Tuning a minibinder against a peptidoglycan binding-like domain

The target is a peptidoglycan binding-like domain-containing protein from Spirochaetota.

Target sequence: MEKEEILKVQEACNLILNKKLGEDGIWGPKTKEALMELQKEIKVTPDGIYGPKTKNGIGIKISELFLKAESLKAYFTGSSGSSQVSSNINDFM

Starting binder sequence: DSEEELIKELLKVLSVLERMAHIFYRRFGKNKKARAIIIRIKEIFKRFKERIEEAIKRGDKKGIIQELLQVLIAVLSEFPQLLQVAQQ

Computed backbone of the complex, before any changes:
């Protein structure tokens, strides 16, 4: 696994699970354990493998987090948030 | 207490957005336009953290909620442009 992909795993775990992994691009037992926990959270097979289904599930989960943020804003401002942001964020993660 | 639950929810959402800004900085911080937007987002969080901490010390739940909503509105206004620039 390349350093950039390991960094993406560590970032996704810290983002979605509120973990405090070192973002060092080094694959270790803590990073694998966190990836398996992340896979359970996004409801994909918790095999510890950063594959296409896991990447897609992470993107969906991040889109859901942005939609929640927009919904909170809309509740207090009386208008719907931009679903464009929620749809597009998956392409960048 | 419904105000306390709202504060927890807003803090959770804002924590995610702040971590997103950190990720975007690592991935796109060499793009000058993206970096400028990300720096503005980071300054929004920095500017309001002291005000929120003071409101917490006073126990002013409505003041805390108002500050958190201001941050949420300001930060969410920046992300569409950031995503547009990062696509290019």
């Amino acid at each position: 696994m390349e350093k950039e992909e390991i960094l993406k795993v560590q970032e996704a775990c810290n983002l979605i699970l509120n973990k405090k992994l070192g973002e060092d691009g080094i694959w270790g037992p803590k990073t694998k354990e966190a990836l398996m926990e992340l896979q359970k959270e996004i409801k994909v097979t918790p095999d510890g493998i950063y594959g296409p289904k896991t990447k897609n599930g992470i993107g969906i989960k991040i889109s859901e987090l942005f939609l929640k943020a927009e919904s909170l804003k809309a509740y207090f401002t009386g208008s719907s948030g931009s679903s464009q942001v929620s749809s597009n964020i998956n392409d960048f993660m | 207490d419904s105000e306390e639950e709202l504060i927890k929810e807003l803090l959770k959402v804002l924590s995610v957005l702040e971590r997103m800004a950190h990720i975007f900085y690592r991935r796109f911080g060499k793009n000058k336009k993206a970096r400028a937007i990300i720096i503005r987002i980071k300054e929004i969080f920095k500017r309001f953290k002291e005000r929120i901490e003071e409101a917490i010390k006073r126990g002013d739940k409505k003041g805390i909620i108002q500050e958190l909503l201001q941050v949420l509105i300001a930060v969410l206004s920046e992300f569409p442009q950031l995503l547009q620039v990062a696509q290019q």

All structures and binding outcomes here are computed, and none has been tested by experiment.

Problem 1. Choose a label for the predicted effect of L76F on the starting binder: beneficial, detrimental or neutral.

Solution. Strongly detrimental. Leu76, in the binder's third helix, rests against target Ala69, Glu70 and Lys73. Phenylalanine keeps these partners and adds target Phe66 and Val85, but binder Arg26 loses its contacts with target Glu4, Leu7 and Glu11, pairing with Glu23 instead. The larger ring may shift the whole binder. The starting design remains the parent, the best design so far, on which each trial builds.

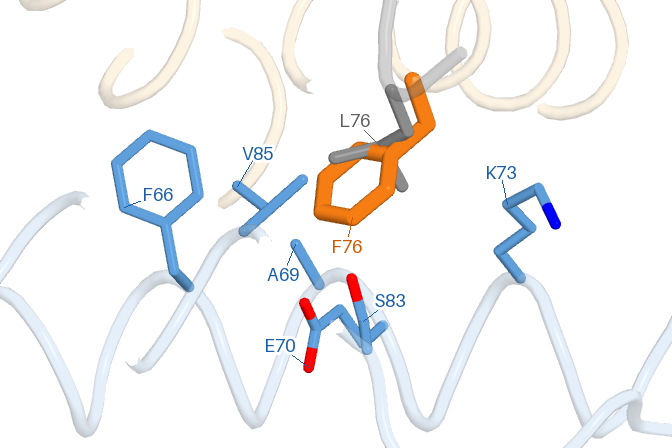
L76F near target Phe66, Ala69, Glu70, Lys73 and Val85, with the old side chain gray, the new one orange and target residues blue. In every panel, a dashed line is a polar contact in that particular model; the discussion ignores those that don't recur across predictions.

Problem 2. Would L83Q be a predicted step backward?

Solution. No, more like standing still. Leu83, late in the third helix, lies against target Val85, Ile89 and Phe92, whereas polar glutamine only grazes Gln84, Val85 and Ser86. That hydrophobic contact appears dispensable. The parent stays.

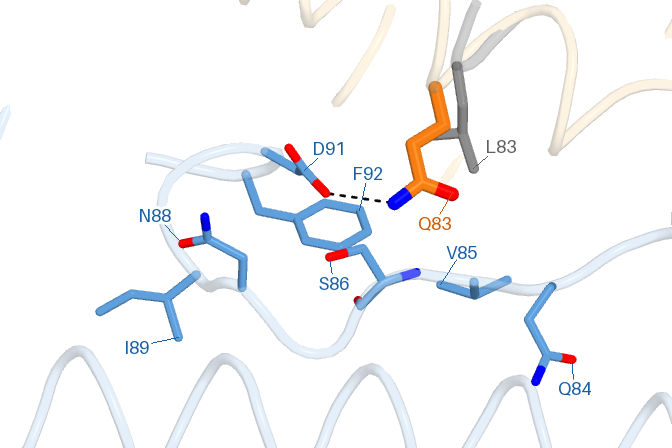
L83Q with target Gln84, Val85, Ser86, Ile89 and Phe92.

Problem 3. In brief, what is the expected effect of V13D on binding?

Solution. It is expected to diminish binding greatly. Val13, in the binder's first helix, sits against target Ala69 and Leu72. Aspartate only brushes target Leu65, Lys68 and Leu72, and forms no salt bridge with the lysine. A charge against this nonpolar surface probably gives up water with little in return. The mutation is dropped.

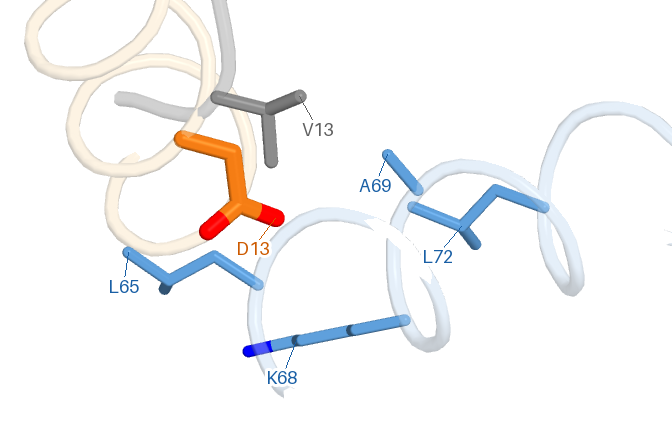
V13D with target Leu65, Lys68, Ala69 and Leu72.

Problem 4. Are H22K and R27K together neutral for predicted binding?

Solution. No, they are highly detrimental. In the first helix, His22 hydrogen-bonds to target Glu23, while Lys22 finds no lasting partner. Arg27 forms a salt bridge with target Glu11 and lies against Lys8 despite their like charges. Lys27 keeps the bridge and bonds to the backbone of target Phe92, but leaves Lys8. Binder Arg26 also trades target Glu4 for Glu23. Positive charge alone seems insufficient, though the blame cannot be divided between the mutations. Neither is kept.

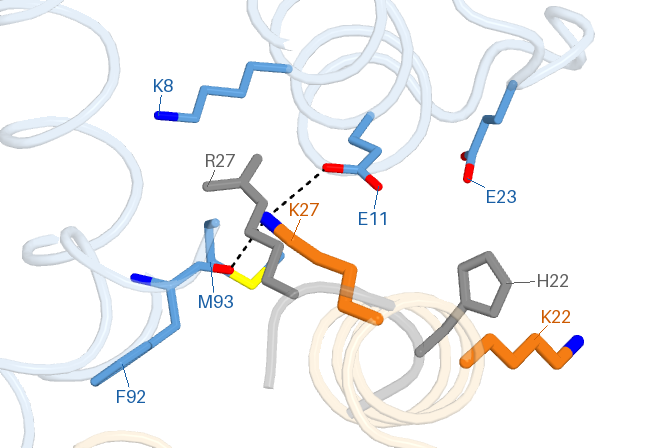
H22K and R27K with target Lys8, Glu11, Glu23 and Phe92.

Problem 5. Is L72F predicted to be beneficial, detrimental or neutral?

Solution. Detrimental. The binder's Leu72, in the third helix, meets the target's Leu72 and Lys73. Phenylalanine also reaches target Ala69, and binder Ser77 gains a hydrogen bond to target Lys73, but binder Ile73 loses its packing on that lysine. The rigid ring may fit less comfortably between the helices than leucine does. The parent is unchanged.

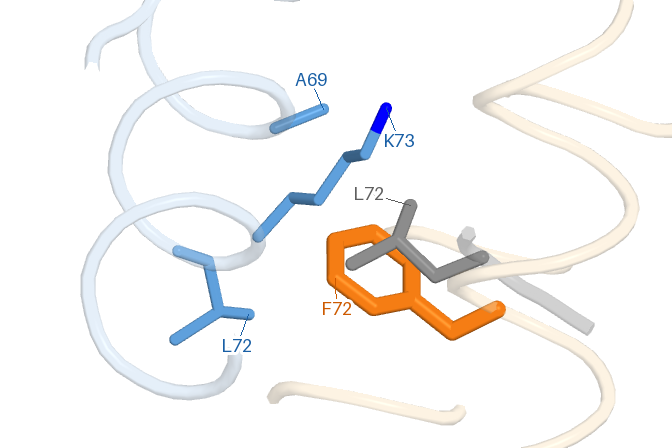
L72F with target Ala69, Leu72 and Lys73.

Problem 6. Would L69G set predicted binding back?

Solution. No, it is a step forward. Leu69, in the third helix, presses on target Phe76, which glycine scarcely reaches. Binder Leu10 and Ile65 now meet that ring, while binder Leu6 leaves it. Target Phe66 also exchanges binder Met20 for binder Leu76. Glycine usually destabilizes a helix, but here removing the side chain may let Phe76 settle among other hydrophobic neighbors. The L69G design becomes the parent.

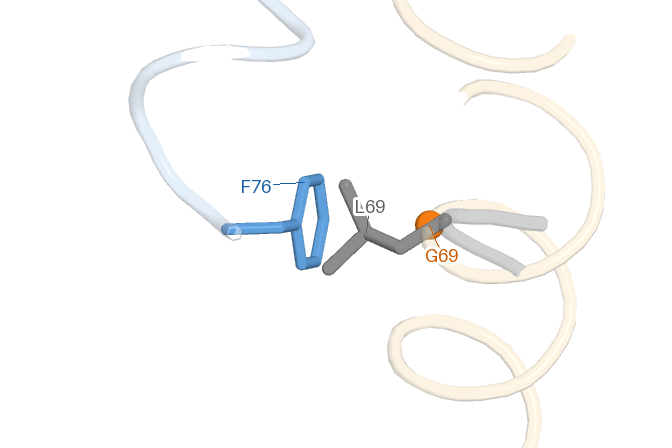
L69G with target Phe76.

Problem 7. What are I23V and R27G together expected to do to binding?

Solution. They are expected to weaken it sharply. Ile23, in the first helix, lies against target Glu11 and Leu15, while the shorter valine only skims Glu11. Gly27 gives up the arginine's salt bridge to Glu11 and its contact with Lys8. Binder Arg26 also loses target Glu4 and Leu7. This end of the interface appears to loosen, though neither mutation is tested alone. Both are discarded.

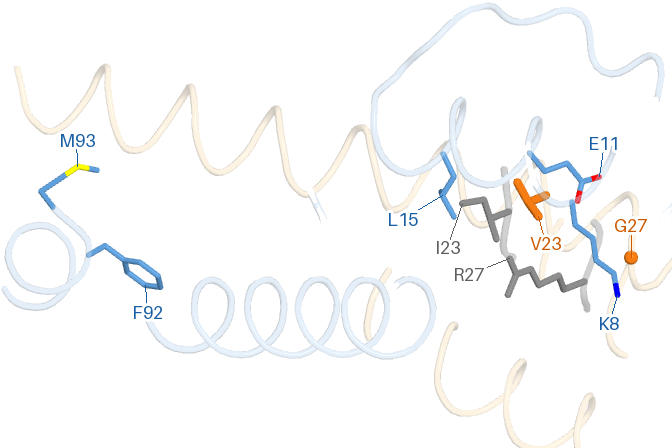
I23V and R27G with target Lys8, Glu11 and Leu15.

Problem 8. Is A74L a neutral change for predicted binding?

Solution. Yes, neutral. Neither alanine nor leucine at this third-helix position stays in touch with the target, so the extra bulk presumably has nothing to grip. Binder Met20 picks up target Ile62 without evident benefit. The parent stays.

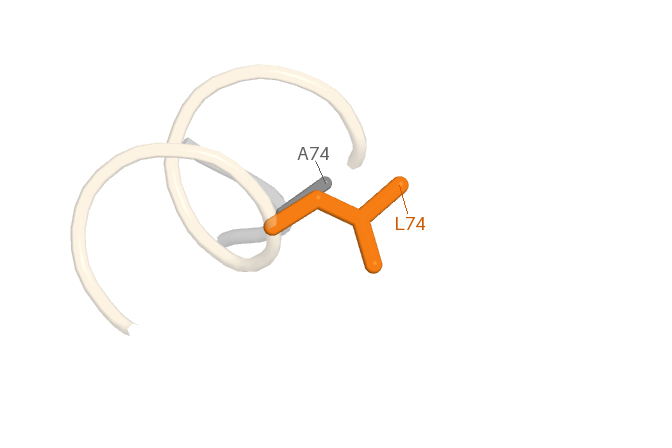
A74L, with no target residue near enough to draw.

Problem 9. Label the predicted effect of F24Y with L83F: beneficial, detrimental or neutral.

Solution. Neutral. In the current parent, neither Phe24 in the first helix nor Leu83 in the third holds a stable target contact. Tyr24 reaches target Phe92, and Phe83 meets target Phe66 and Val85. As with L83Q, changing the packing in this area seems to matter little. The pair is not carried forward.

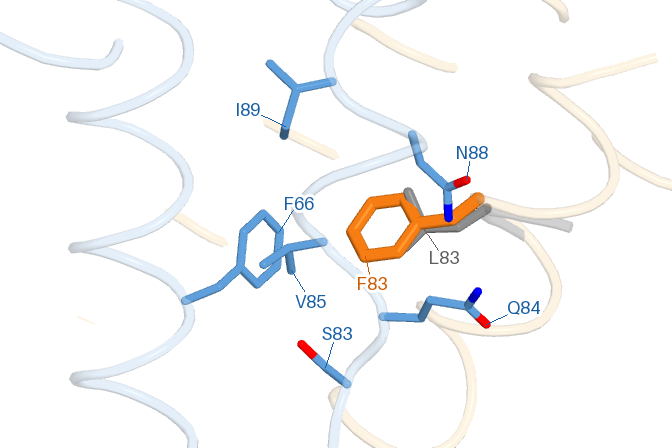
L83F with target Phe66, Val85 and Ile89.

Problem 10. Would R19K be a step backward in the predictions?

Solution. No, it leaves things about level. Arg19, in the first helix, leans on target Leu15 and hydrogen-bonds to Asn18. Lysine does both and adds a bond to the backbone of target Asn14. Each offers a long nonpolar stem ending in a hydrogen-bond donor, which probably makes them interchangeable here. The parent keeps arginine.

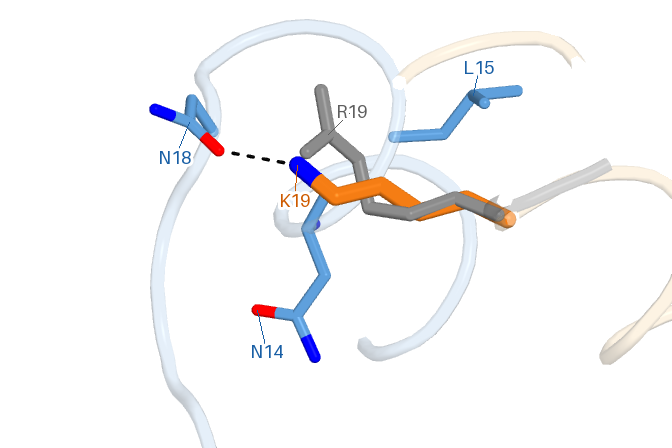
R19K with target Asn14, Leu15 and Asn18.

Problem 11. What effect on binding is expected from E9D with M20P?

Solution. A large loss is expected. Both sit in the first helix. Asp9 preserves the glutamate's salt bridge to target Lys68 and adds contact with target Leu72. Pro20, like the methionine, touches target Leu15. Farther along, binder Arg26 loses target Glu4 and Leu7. The local contacts explain little, but proline lacks the backbone hydrogen a helix needs and may distort it. That makes M20P the likelier cause, although the trial does not isolate it. Both are dropped.

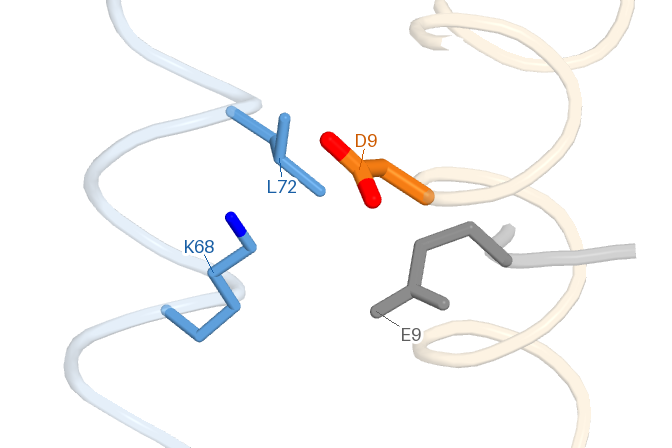
E9D with target Lys68 and Leu72.

Problem 12. Is the combination of R26Y and P80F predicted to be neutral?

Solution. No, it is detrimental. Arg26, in the first helix, forms salt bridges with target Glu4 and Glu11 and rests on Leu7. Uncharged tyrosine retains none of this, and binder Arg27 parts from target Lys8. Position 80, in the third helix, has no firm target contact with either residue. The lost salt bridges are the plausible cause, though P80F could affect the binder's fold. The parent stands.

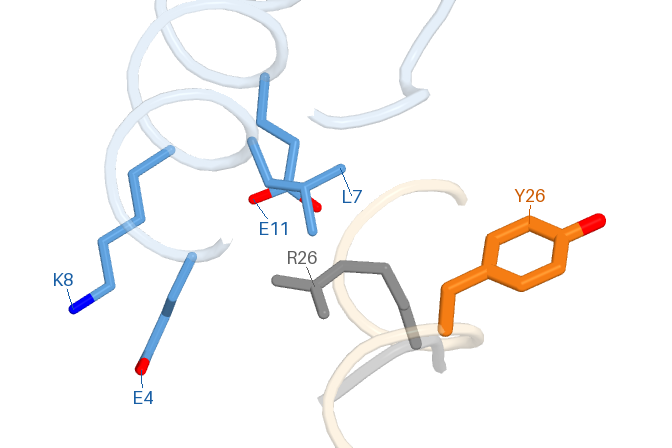
R26Y with target Glu4, Leu7, Lys8 and Glu11.

Problem 13. Which label fits the prediction for V13F with F28L: beneficial, detrimental or neutral?

Solution. Neutral. Phe13 keeps the valine's contacts with target Ala69 and Leu72 and extends to Leu65 and Lys68. Position 28, also in the first helix, makes no persistent contact before or after. Taken with V13D, this suggests that position 13 needs nonpolar character more than a particular size. Neither mutation is adopted.

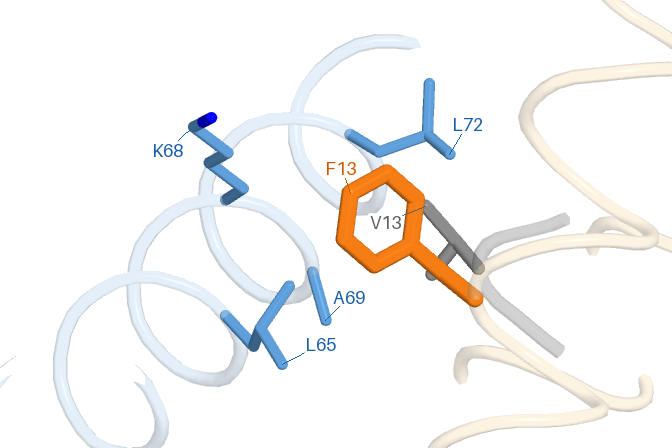
V13F with target Leu65, Lys68, Ala69 and Leu72.

Problem 14. Would R19K with F24L move predicted binding backward?

Solution. No, it roughly holds its ground. Lys19 again reproduces the arginine's contacts with target Leu15 and Asn18. Neither phenylalanine nor leucine at position 24 engages the target consistently, so little appears to be at stake. The parent stays.

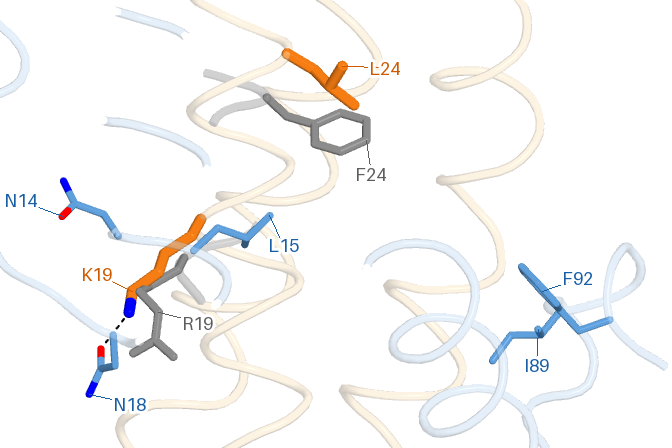
R19K and F24L with target Leu15, Asn18, Ile89 and Phe92.

Problem 15. Briefly, how are V16K and G63A together expected to affect binding?

Solution. They are expected to enhance it. Val16, in the first helix, touches only target Leu65. Lysine keeps that contact, lies along target Leu15, and hydrogen-bonds to the Leu15 backbone and to Asn18. Its long stem and charged tip seem suited to a place where nonpolar surface borders polar groups. Binder Leu17 also gains target Leu65, and Met20 gains Ile62 and Phe66, while Leu76 lets go of Phe66.

Position 63 stays off the target, but alanine may steady the third helix better than glycine, so the credit belongs to the pair. Both join L69G in the new parent.

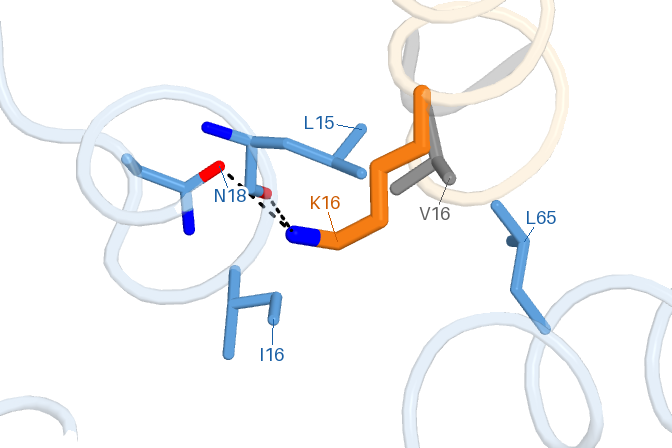
V16K with target Leu15, Ile16, Asn18 and Leu65.

Problem 16. Is R27Y neutral as far as predicted binding goes?

Solution. No, it is severely detrimental. In this parent, Arg27 forms a salt bridge with target Glu11, lies against Lys8 and Met93, and bonds to the backbone of Phe92. Tyrosine contacts target Glu4, Lys8 and Glu11 and hydrogen-bonds to Glu11, but loses the bridge and the links to Phe92 and Met93. Binder Arg26 switches from target Glu4 to Glu23, and binder Ile23 leaves target Leu15. This single mutation shows that position 27 matters, probably through arginine's charge and reach together. It is rejected.

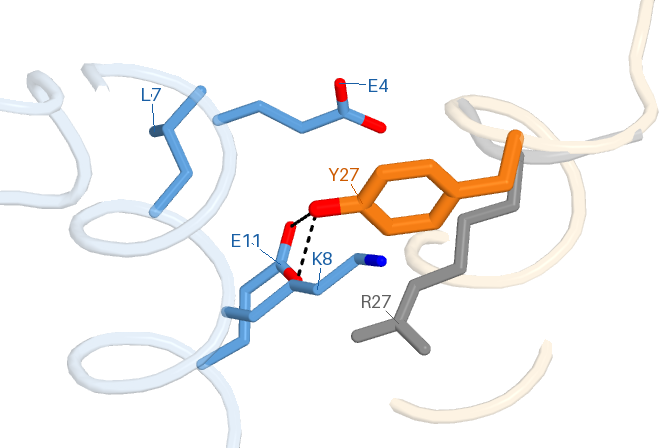
R27Y with target Glu4, Leu7, Lys8 and Glu11, the old binder laid onto the new pose.

Problem 17. Choose a label for the predicted effect of Q70K: beneficial, detrimental or neutral.

Solution. Neutral. Neither glutamine nor lysine at this third-helix position keeps a target contact, so the new charge seems to find no partner. Binder Met20 loses target Met93 at no apparent cost. The parent stays.

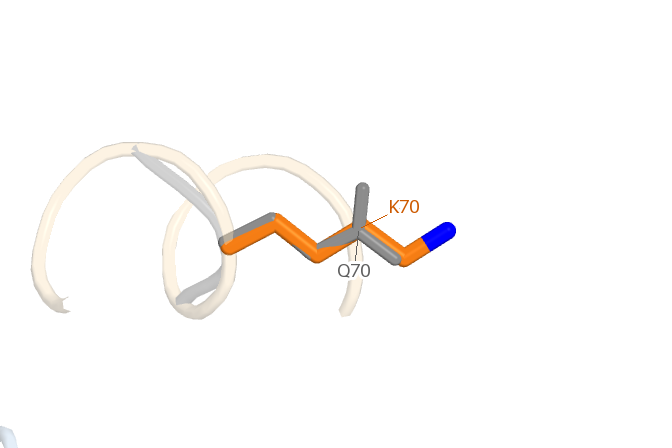
Q70K, with no target residue in drawing range.

The best design is the one from trial 15, carrying V16K, G63A and L69G. Its interface is modelled with confidence, and it is predicted to bind far better than the starting design.

Final binder sequence: DSEEELIKELLKVLSKLERMAHIFYRRFGKNKKARAIIIRIKEIFKRFKERIEEAIKRGDKKAIIQELGQVLIAVLSEFPQLLQVAQQ

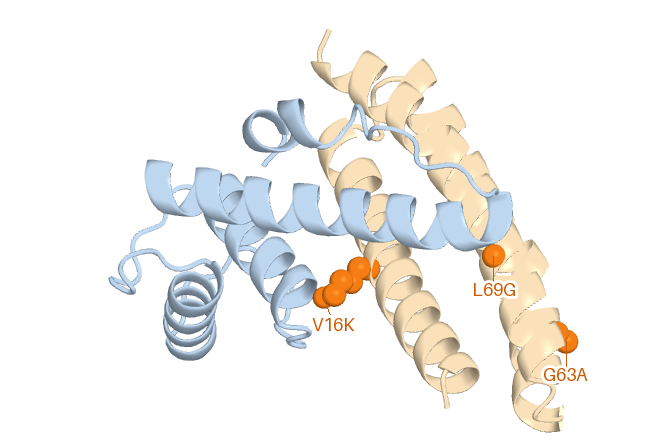
The final complex, with the target pale blue, the binder pale orange and the side chains that differ from the start as orange spheres.

Against this target, the predictions favor a hydrophobic face on the binder's first and third helices. Binder Leu10, Val13, Leu17, Met20, Leu72, Leu76 and Phe79 cover the target's stretch from Ile62 to Phe76. Leucine is preferred to phenylalanine at binder positions 72 and 76, and position 13 appears to accept either size of nonpolar residue tried. Glycine beats leucine at position 69, apparently by leaving room for target Phe76.

Beside target Leu15 and Asn18, the predictions favor long hydrogen-bond donors: lysine at binder position 16, tested only with Ala63, and arginine or lysine at 19. Around target Glu4 and Glu11 they favor binder Arg26 and Arg27, with Ile23 alongside. Every trial that breaks the bridge from Arg26 to Glu4 fares worse. Binder positions 24, 70, 74 and 83 tolerate the changes tried but offer no gain. The changes to avoid are aspartate at 13, aromatic rings at 72 and 76, replacement of Arg27 and probably of Arg26, and most likely proline in the middle of the first helix.